The surface covered by the binder belongs to a DUF4258 domain-containing protein from Neisseria polysaccharea. It spans several strands, a helical stretch and neighbouring loops, mixing charged side chains with hydrophobic ones. The binder is a nanobody that meets it mainly through the CDR3 loop, with help from the framework.

Target sequence: MYHNDTLQGGEMTKQEIIRQIRQAAASGKILYTQHAIERMQQREISRLMVVQCLLAGTSTRPAFHNTAHQTYECRISHYAAGTNYDVVAAISPQRPDAIIVTVINTDDRD

Starting nanobody: QVQLVESGGGLVQPGGSLRLSCAASGFTISRYSVAWFRQAPGKEREGVSWLSNGSGSTTYVDSVKDRFTISRHNANNTVYLQMNMLKPEDTAIYYCAAARDDYIEEFMSFMDYWGQGTQVTVSS

A model of the two together, with the target as the first chain:
């Protein structure tokens, strides 16, 4: 099991990444990829659920610096509306918005 | 007791070959998209190759195209990375990772499971 308090090869720490994600959610600066919109519809995960996850969710997985997209990405977990789910979000230090890359239903995983 | 275990790394001369294995236990690898990532000393972890669940489509980062081949062998619940014409620049810890849902390439946070890594060193 990896220790989640250390960022994998990036300049921002995981704590800094999560703080910026929460700031974006609190100020309503959230953008959704087409992939994320499709998965939200398929999995019945609403925009409100995404916001709740970004504001109050927990992250036990490593965060990553994504050099191909020049972003930092984090996977955050939450429980709401009878569903366990994760949100994958990306940020850049120079931008105020968080980009939702996907959502994942984690109920009844193998 | 879900686990991915990489093996097959080692020391090899430039121009040599290695075959990495990623053995899955506690889940059925054919239900998952699988990727290989690598991390060289002092560098960011980067994607190397991806094998899509279902279709079996394969994708490679440009620097390894025509030298590396990803394949899946469902009978033994294992994915392989055949690495030919190895260069010193390929020196890294290689990780396999699996995602149950389809993923967008290069995004590591889609992966549900990660192996612990196997060292590949290419040195003369």
């Amino acid at each position: 099991m990896y220790h989640n308090d250390t960022l994998q090869g990036g300049e921002m720490t995981k704590q800094e990444i999560i703080r910026q994600i929460r700031q974006a959610a609190a100020s309503g600066k959230i953008l959704y990829t087409q992939h994320a919109i499709e998965r939200m519809q398929q999995r019945e995960i609403s925009r409100l659920m995404v916001v709740q996850c970004l504001l109050a969710g927990t992250s036990t997985r490593p965060a990553f610096h994504n050099t191909a997209h020049q972003t930092y990405e984090c996977r955050i977990s939450h429980y709401a509306a009878g569903t366990n789910y994760d949100v994958v979000a990306a940020i850049s230090p120079q931008r105020p918005d968080a980009i939702i890359v996907t959502v994942i239903n984690t109920d009844d995983r193998d | 007791q879900v686990q991915l275990v990489e093996s097959g790394g080692g020391l090899v001369q430039p121009g040599g070959s290695l075959r990495l294995s990623c053995a899955a236990s506690g889940f059925t690898i054919s239900r998952y998209s699988v990727a290989w990532f690598r991390q060289a000393p002092g560098k960011e972890r980067e994607g190397v190759s991806w094998l899509s669940n279902g279709s079996g489509s394969t994708t490679y980062v440009d620097s390894v195209k025509d030298r590396f081949t990803i394949s899946r062998h469902n009978a033994n619940n294992t994915v392989y990375l055949q690495m030919n014409m190895l260069k010193p620049e390929d020196t890294a810890i290689y990780y396999c990772a699996a995602a149950r849902d389809d993923y967008i390439e290069e995004f590591m946070s889609f992966m549900d499971y990660w192996g612990q890594g196997t060292q590949v060193t290419v040195s003369s």

All structures and outcomes here are computed predictions, untested by experiment. Numbering is sequential along each chain and follows no antibody scheme. Every substitution is made in the nanobody, on the best design so far, called the incumbent.

## Design 1: position 101

Q: What does D101Y, an aromatic ring for an acid in CDR3, do to the starting design?

A: It is predicted to bind far worse. Asp101 forms a salt bridge with target Arg109, whereas the tyrosine variant cannot be docked reliably. Lost charge or added bulk could be responsible. The starting design remains the incumbent.

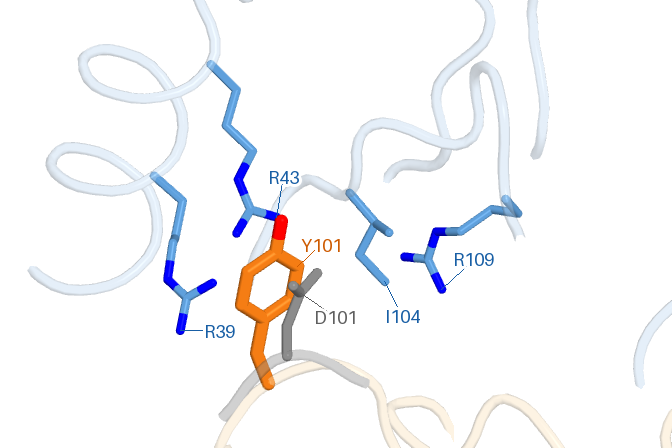
D101Y laid onto the earlier pose near target Arg39, Arg43 and Arg109, with the old side chain gray, the new one orange and target residues blue. Dashes in these pictures mark polar contacts in a single prediction; the text follows the consensus of the predictions, so the two can differ.

## Design 2: position 110

Q: What happens when F110A trims a CDR3 ring to a methyl group?

A: The modelled interaction gets stronger. Phe110 rests against target His35, Val101 and Thr102; alanine gives up that packing but retains the backbone hydrogen bond to target Arg75. Perhaps the ring costs more to accommodate than its contacts repay. F110A is carried forward.

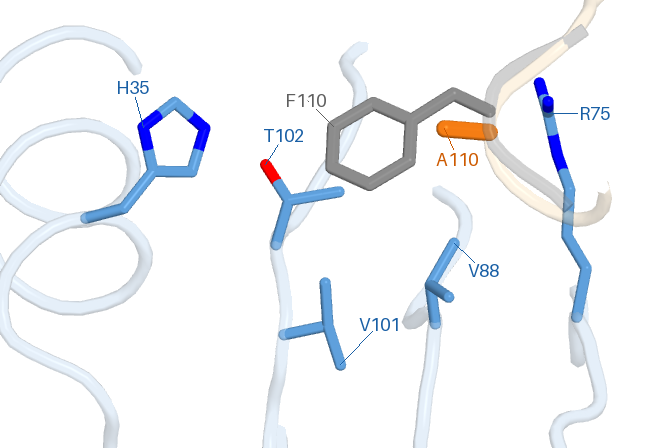
F110A with target His35, Arg75, Val101 and Thr102.

## Design 3: position 112

Q: How does D112G, which removes a CDR3 side chain altogether, fare?

A: It is predicted to weaken binding. Asp112 makes a salt bridge with target Arg75 and a backbone hydrogen bond to target Arg61. Glycine only grazes the two, suggesting that the acid helps hold the loop against them. Asp112 stays.

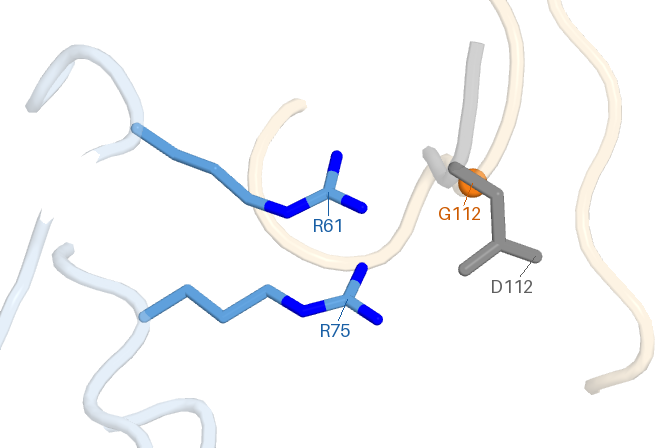
D112G with target Arg61 and Arg75.

## Design 4: position 107

Q: What follows from F107P, a proline in the middle of CDR3?

A: The predicted effect is strongly negative. Phe107 lies against target His69, Glu73 and Val101, while proline hardly reaches the last two. Binder Glu106 and Met108 also lose backbone hydrogen bonds to target Asn66 and Glu73, which a new salt bridge from binder Asp112 to target Arg61 does not offset. Proline probably both removes packing and distorts the loop. Phe107 stays.

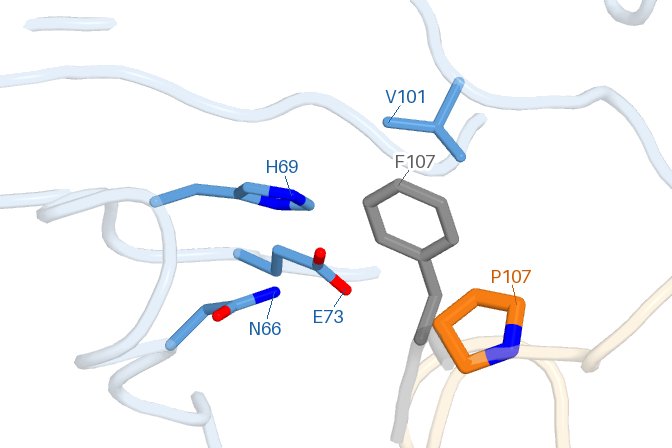
F107P with target Asn66, His69, Glu73 and Val101.

## Design 5: positions 109 and 111

Q: How does CDR3 respond to S109A+M111Y?

A: This design is predicted to bind better. Ser109 packs against target Glu73 and Val88, with a backbone hydrogen bond to Arg75; alanine packs against Glu73 and Cys74 and bonds to Glu73 instead. Tyr111 keeps methionine's backbone bond to target Arg61 but not that to Arg75, and binder Asp102 loses a salt bridge with target Arg39. Closer seating against the strand may help, but neither substitution can be credited alone. Both join the incumbent.

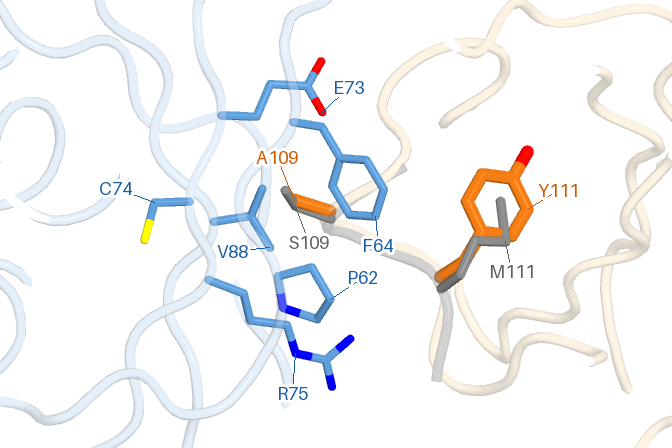
S109A+M111Y with target Phe64, Glu73, Cys74, Arg75 and Val88.

## Design 6: positions 108 and 109

Q: What about M108F+A109S, which adds a ring to CDR3 and restores the serine?

A: The modelled interaction gets weaker. Phe108 reproduces methionine's packing on target Phe64 and its backbone bond to Glu73. Serine gains hydrogen bonds to target Glu73 and Arg75 and trades Cys74 for Val88. Farther away, binder Asp101 loses target Arg39 and Thr102, and framework Glu44 stops packing against target His65. The pair may shift the whole fit, and is dropped.

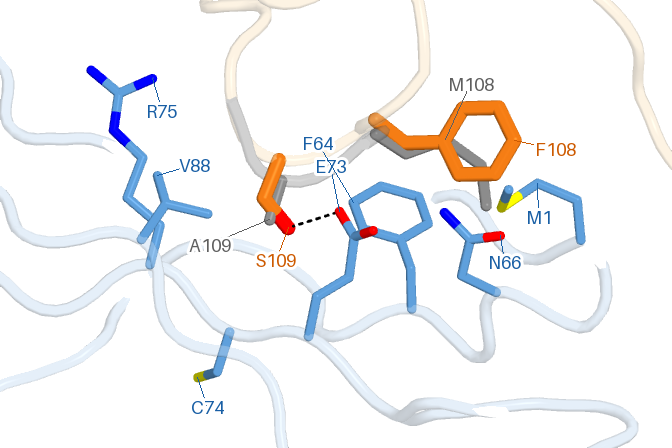
M108F+A109S with target Phe64, Glu73, Cys74, Arg75 and Val88.

## Design 7: position 31

Q: Does R31H, in CDR1, make a difference?

A: Predicted binding is about the same. Arg31 only brushes target Asp110, and histidine has no lasting contact, so there seems little to lose at this edge. The incumbent keeps Arg31.

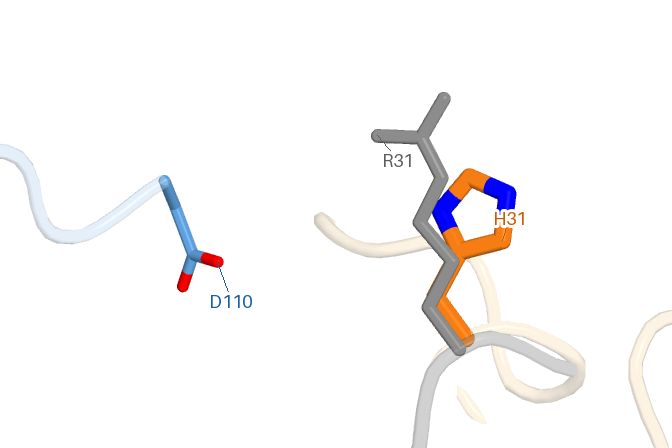
R31H with target Asp110.

## Design 8: position 100

Q: What does reversing a CDR3 charge with R100E do?

A: The predicted effect is roughly neutral. Arg100 forms salt bridges with target Asp108 and Asp110. Glutamate pairs with target Arg109 instead, as does binder Asp112. This target loop offers both charges, which probably lets either residue find a partner. Arg100 is retained.

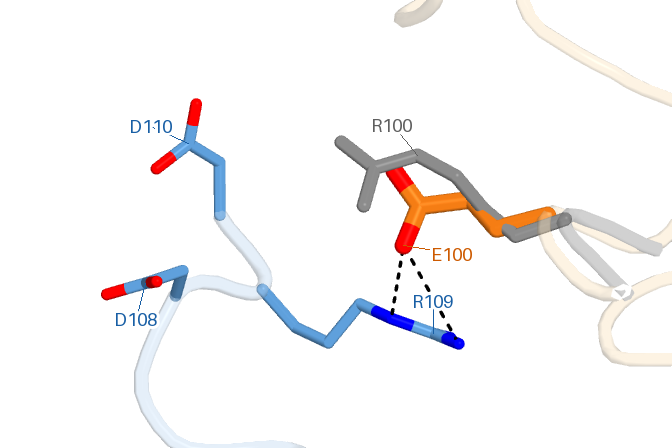
R100E with target Asp108, Arg109 and Asp110.

## Design 9: position 111

Q: How does Y111D, an acid for a CDR3 ring, compare?

A: It is predicted to weaken binding greatly. Tyr111 bonds to target Arg61 through its backbone, and with aspartate no dependable arrangement of the complex emerges. That backbone contact does not explain the loss, though a large, uncharged side chain might support the loop's shape. Tyr111 stays.

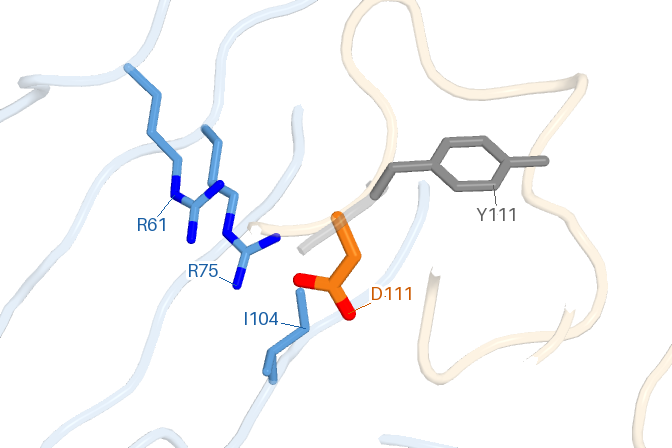
Y111D laid onto the earlier pose, with target Arg61, Arg75 and Ile104.

## Design 10: position 109

Q: What is the effect of A109W, the largest side chain, in CDR3?

A: The design is predicted to bind much worse. Ala109 sits against target Glu73 and Cys74, its backbone bonded to Glu73, while the tryptophan variant has no trustworthy placement. A position so close to the strand probably lacks room for an indole. Ala109 stays.

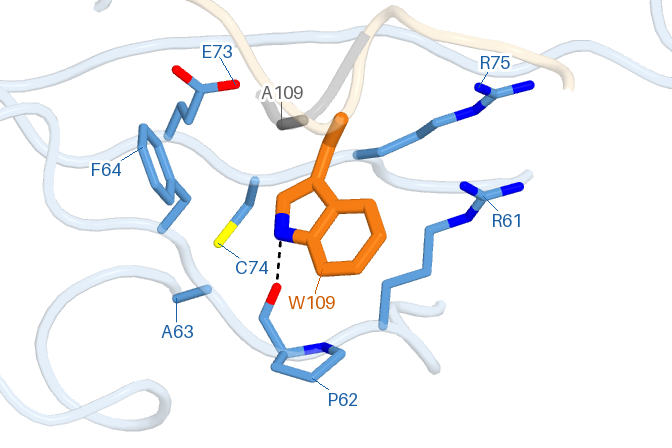
A109W with target Phe64, Glu73, Cys74 and Arg75.

## Design 11: position 103

Q: What comes of Y103E, which swaps a CDR3 ring for an acid?

A: The predicted effect is positive. Tyrosine and glutamate both only skim target His35 and Arg39, and binder Ala109 loses its packing against target Cys74, so the contacts do not account for the gain. Longer-range attraction to the helix's arginines is one possibility. Y103E is carried forward.

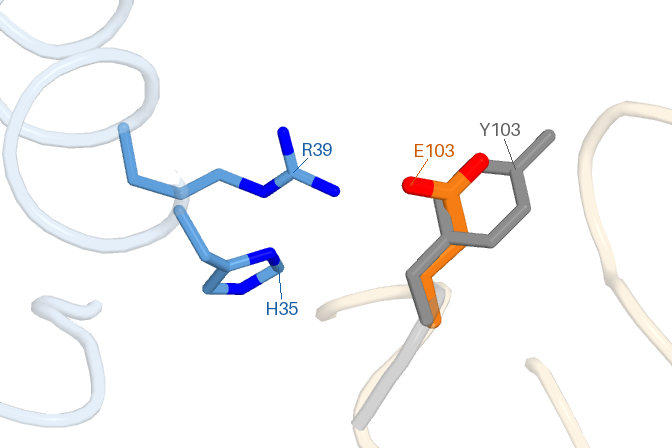
Y103E with target His35 and Arg39.

## Design 12: positions 107 and 110

Q: How does F107Q+A110L fare in CDR3?

A: The modelled interaction gets much weaker. Glutamine still lies against target Glu73 and Val101 but misses His69, which phenylalanine reaches. Leu110 keeps alanine's backbone bond to target Arg75. Binder Asp101, Asp102 and Met108 lose hydrogen bonds to target Thr102, Arg39 and Glu73, respectively. Losing the ring and refilling position 110 could both hurt, but their shares cannot be separated. Neither is kept.

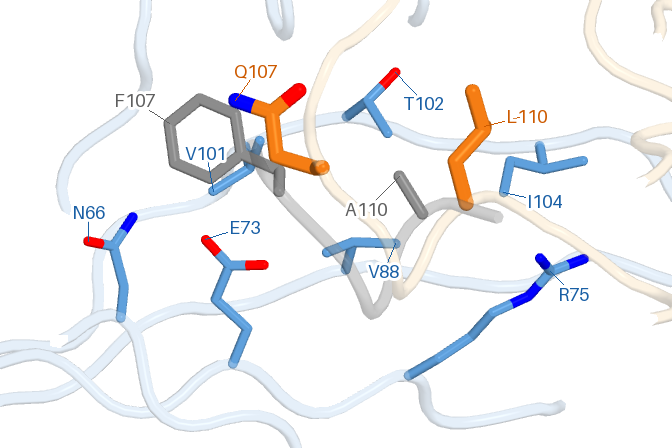
F107Q+A110L with target Glu73, Arg75, Val101 and Thr102.

## Design 13: position 104

Q: What happens when I104V shortens a CDR3 side chain by one carbon?

A: The modelled interaction is essentially unchanged. Both residues make only glancing contact with target His35, so the extra carbon apparently contributes little. The incumbent keeps its isoleucine.

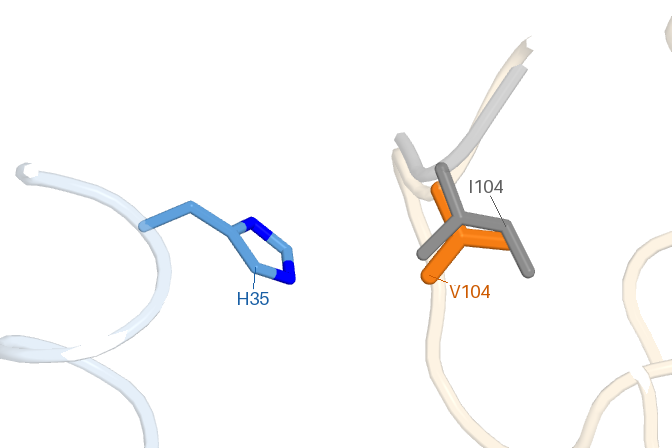
I104V with target His35.

## Design 14: positions 106 and 112

Q: What does replacing two CDR3 acids, in E106L+D112Y, do?

A: It is predicted to weaken binding sharply. Leucine loses the backbone hydrogen bond that Glu106 makes to target Asn66. Tyr112 keeps a backbone bond to target Arg61 and lies against Arg61 and Arg75, but aspartate's salt bridges with Arg75 and Arg109 disappear. Packing seems a poor exchange for charge pairing, although either substitution may contribute. Both are discarded.

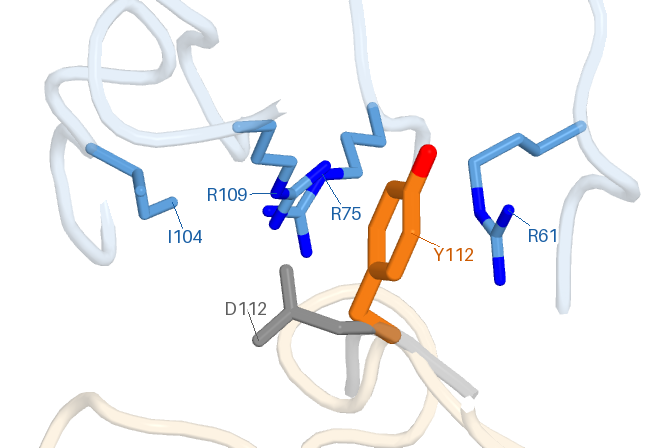
D112Y with target Arg61, Arg75 and Arg109.

## Design 15: positions 100 and 108

Q: How do two conservative CDR3 substitutions, R100K+M108I, turn out?

A: The design is predicted to bind worse. Arg100 here lies against the like-charged target Arg109; lysine does too, adding a hydrogen bond to the backbone of target Asp108. Isoleucine preserves methionine's contacts with target Phe64 and Glu73, but framework Trp114 loses its packing against Phe64. Branching at position 108 might disturb that cluster, though the pair leaves the cause open. The incumbent stands.

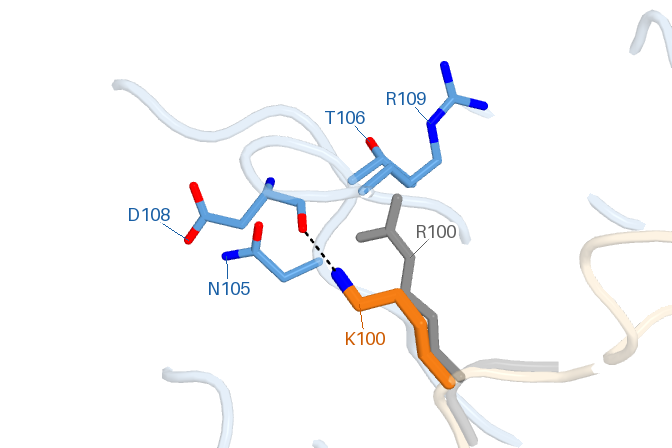
R100K with target Asp108 and Arg109.

## Design 16: position 106

Q: What is the result of E106D, a shorter acid in CDR3?

A: It is predicted to strengthen binding. Aspartate keeps the backbone bond to target Asn66 and adds a hydrogen bond to target His69. Binder Met108 now also packs against Asn66, although binder Tyr111 loses its bond to target Arg61. The shorter reach appears to suit this target loop. E106D joins the incumbent.

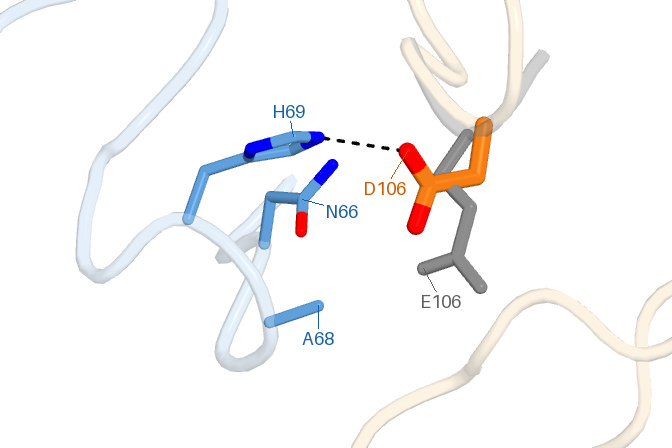
E106D with target Asn66, Ala68 and His69.

## Design 17: position 112

Q: What does D112N, an amide of nearly the same shape, do in CDR3?

A: The predicted effect is negative, and large. Asparagine keeps the backbone bond to target Arg61 but loses the salt bridges with Arg75 and Arg109. Binder Glu44 and Met108 also stop packing against target His65 and Asn66. With shape so well preserved, the missing charge is the likely cause. Asp112 stays.

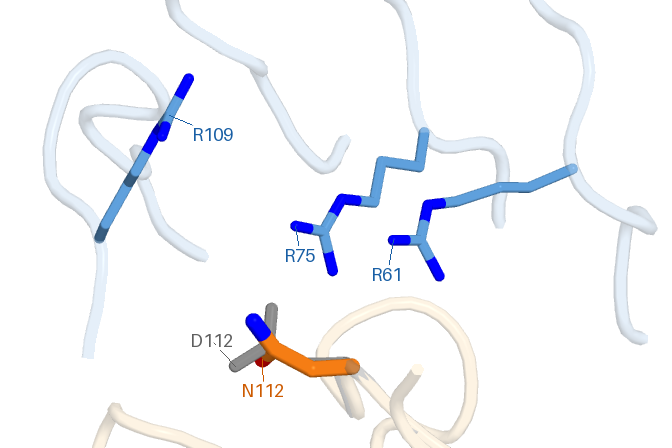
D112N with target Arg61, Arg75 and Arg109.

## Design 18: position 112

Q: And what of D112S, a small hydroxyl side chain at the same place?

A: The modelled interaction gets weaker. Serine retains the backbone bond to target Arg61 and hydrogen-bonds to Arg75, but both salt bridges go, as does binder Ala110's bond to Arg75. Every replacement tried here removes the charge, though the contacts do not clearly explain why asparagine fares worse than serine or glycine. Asp112 is retained.

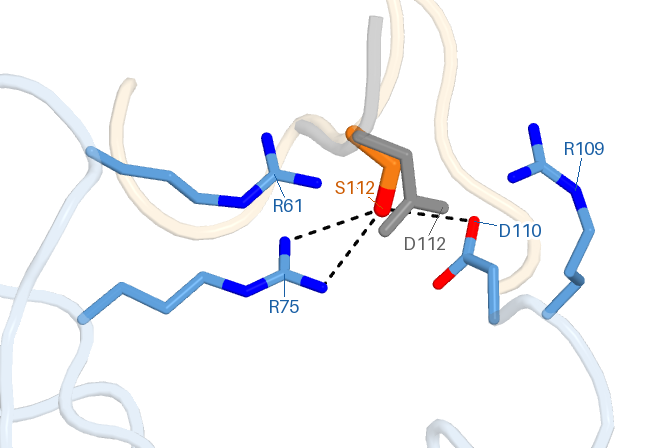
D112S with target Arg61, Arg75 and Arg109.

## What the target wants

The best design overall is design 16, carrying Y103E+E106D+S109A+F110A+M111Y. It is predicted to bind far better than the starting nanobody, and its interface is modelled with confidence.

Final nanobody: QVQLVESGGGLVQPGGSLRLSCAASGFTISRYSVAWFRQAPGKEREGVSWLSNGSGSTTYVDSVKDRFTISRHNANNTVYLQMNMLKPEDTAIYYCAAARDDEIEDFMAAYDYWGQGTQVTVSS

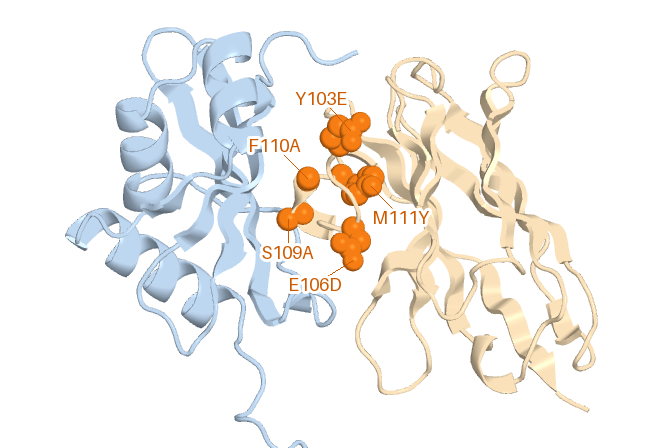
The final complex, target pale blue and binder pale orange, with side chains that differ from the start as orange spheres.

The predictions favor a CDR3 whose backbone at positions 108 to 110 hydrogen-bonds to target Glu73 and Arg75, with small side chains at 109 and 110. Beside them, binder Phe107 covers target His69, Glu73 and Val101, while binder Met108 and Trp114 pack against target Phe64.

They also favor well-placed acids around this core. Binder Asp112 pairs with target Arg75 and Arg109, binder Asp101 with target Arg39 and Arg43, and binder Asp106 hydrogen-bonds to target His69. Glutamate is preferred to tyrosine at 103, for less clear reasons, and positions 31, 100 and 104 tolerate the single substitutions tried.

The predictions argue against removing the charge at 112, tyrosine at 101, proline at 107, large rings at 109 or 110, and aspartate at 111, even with target arginines nearby.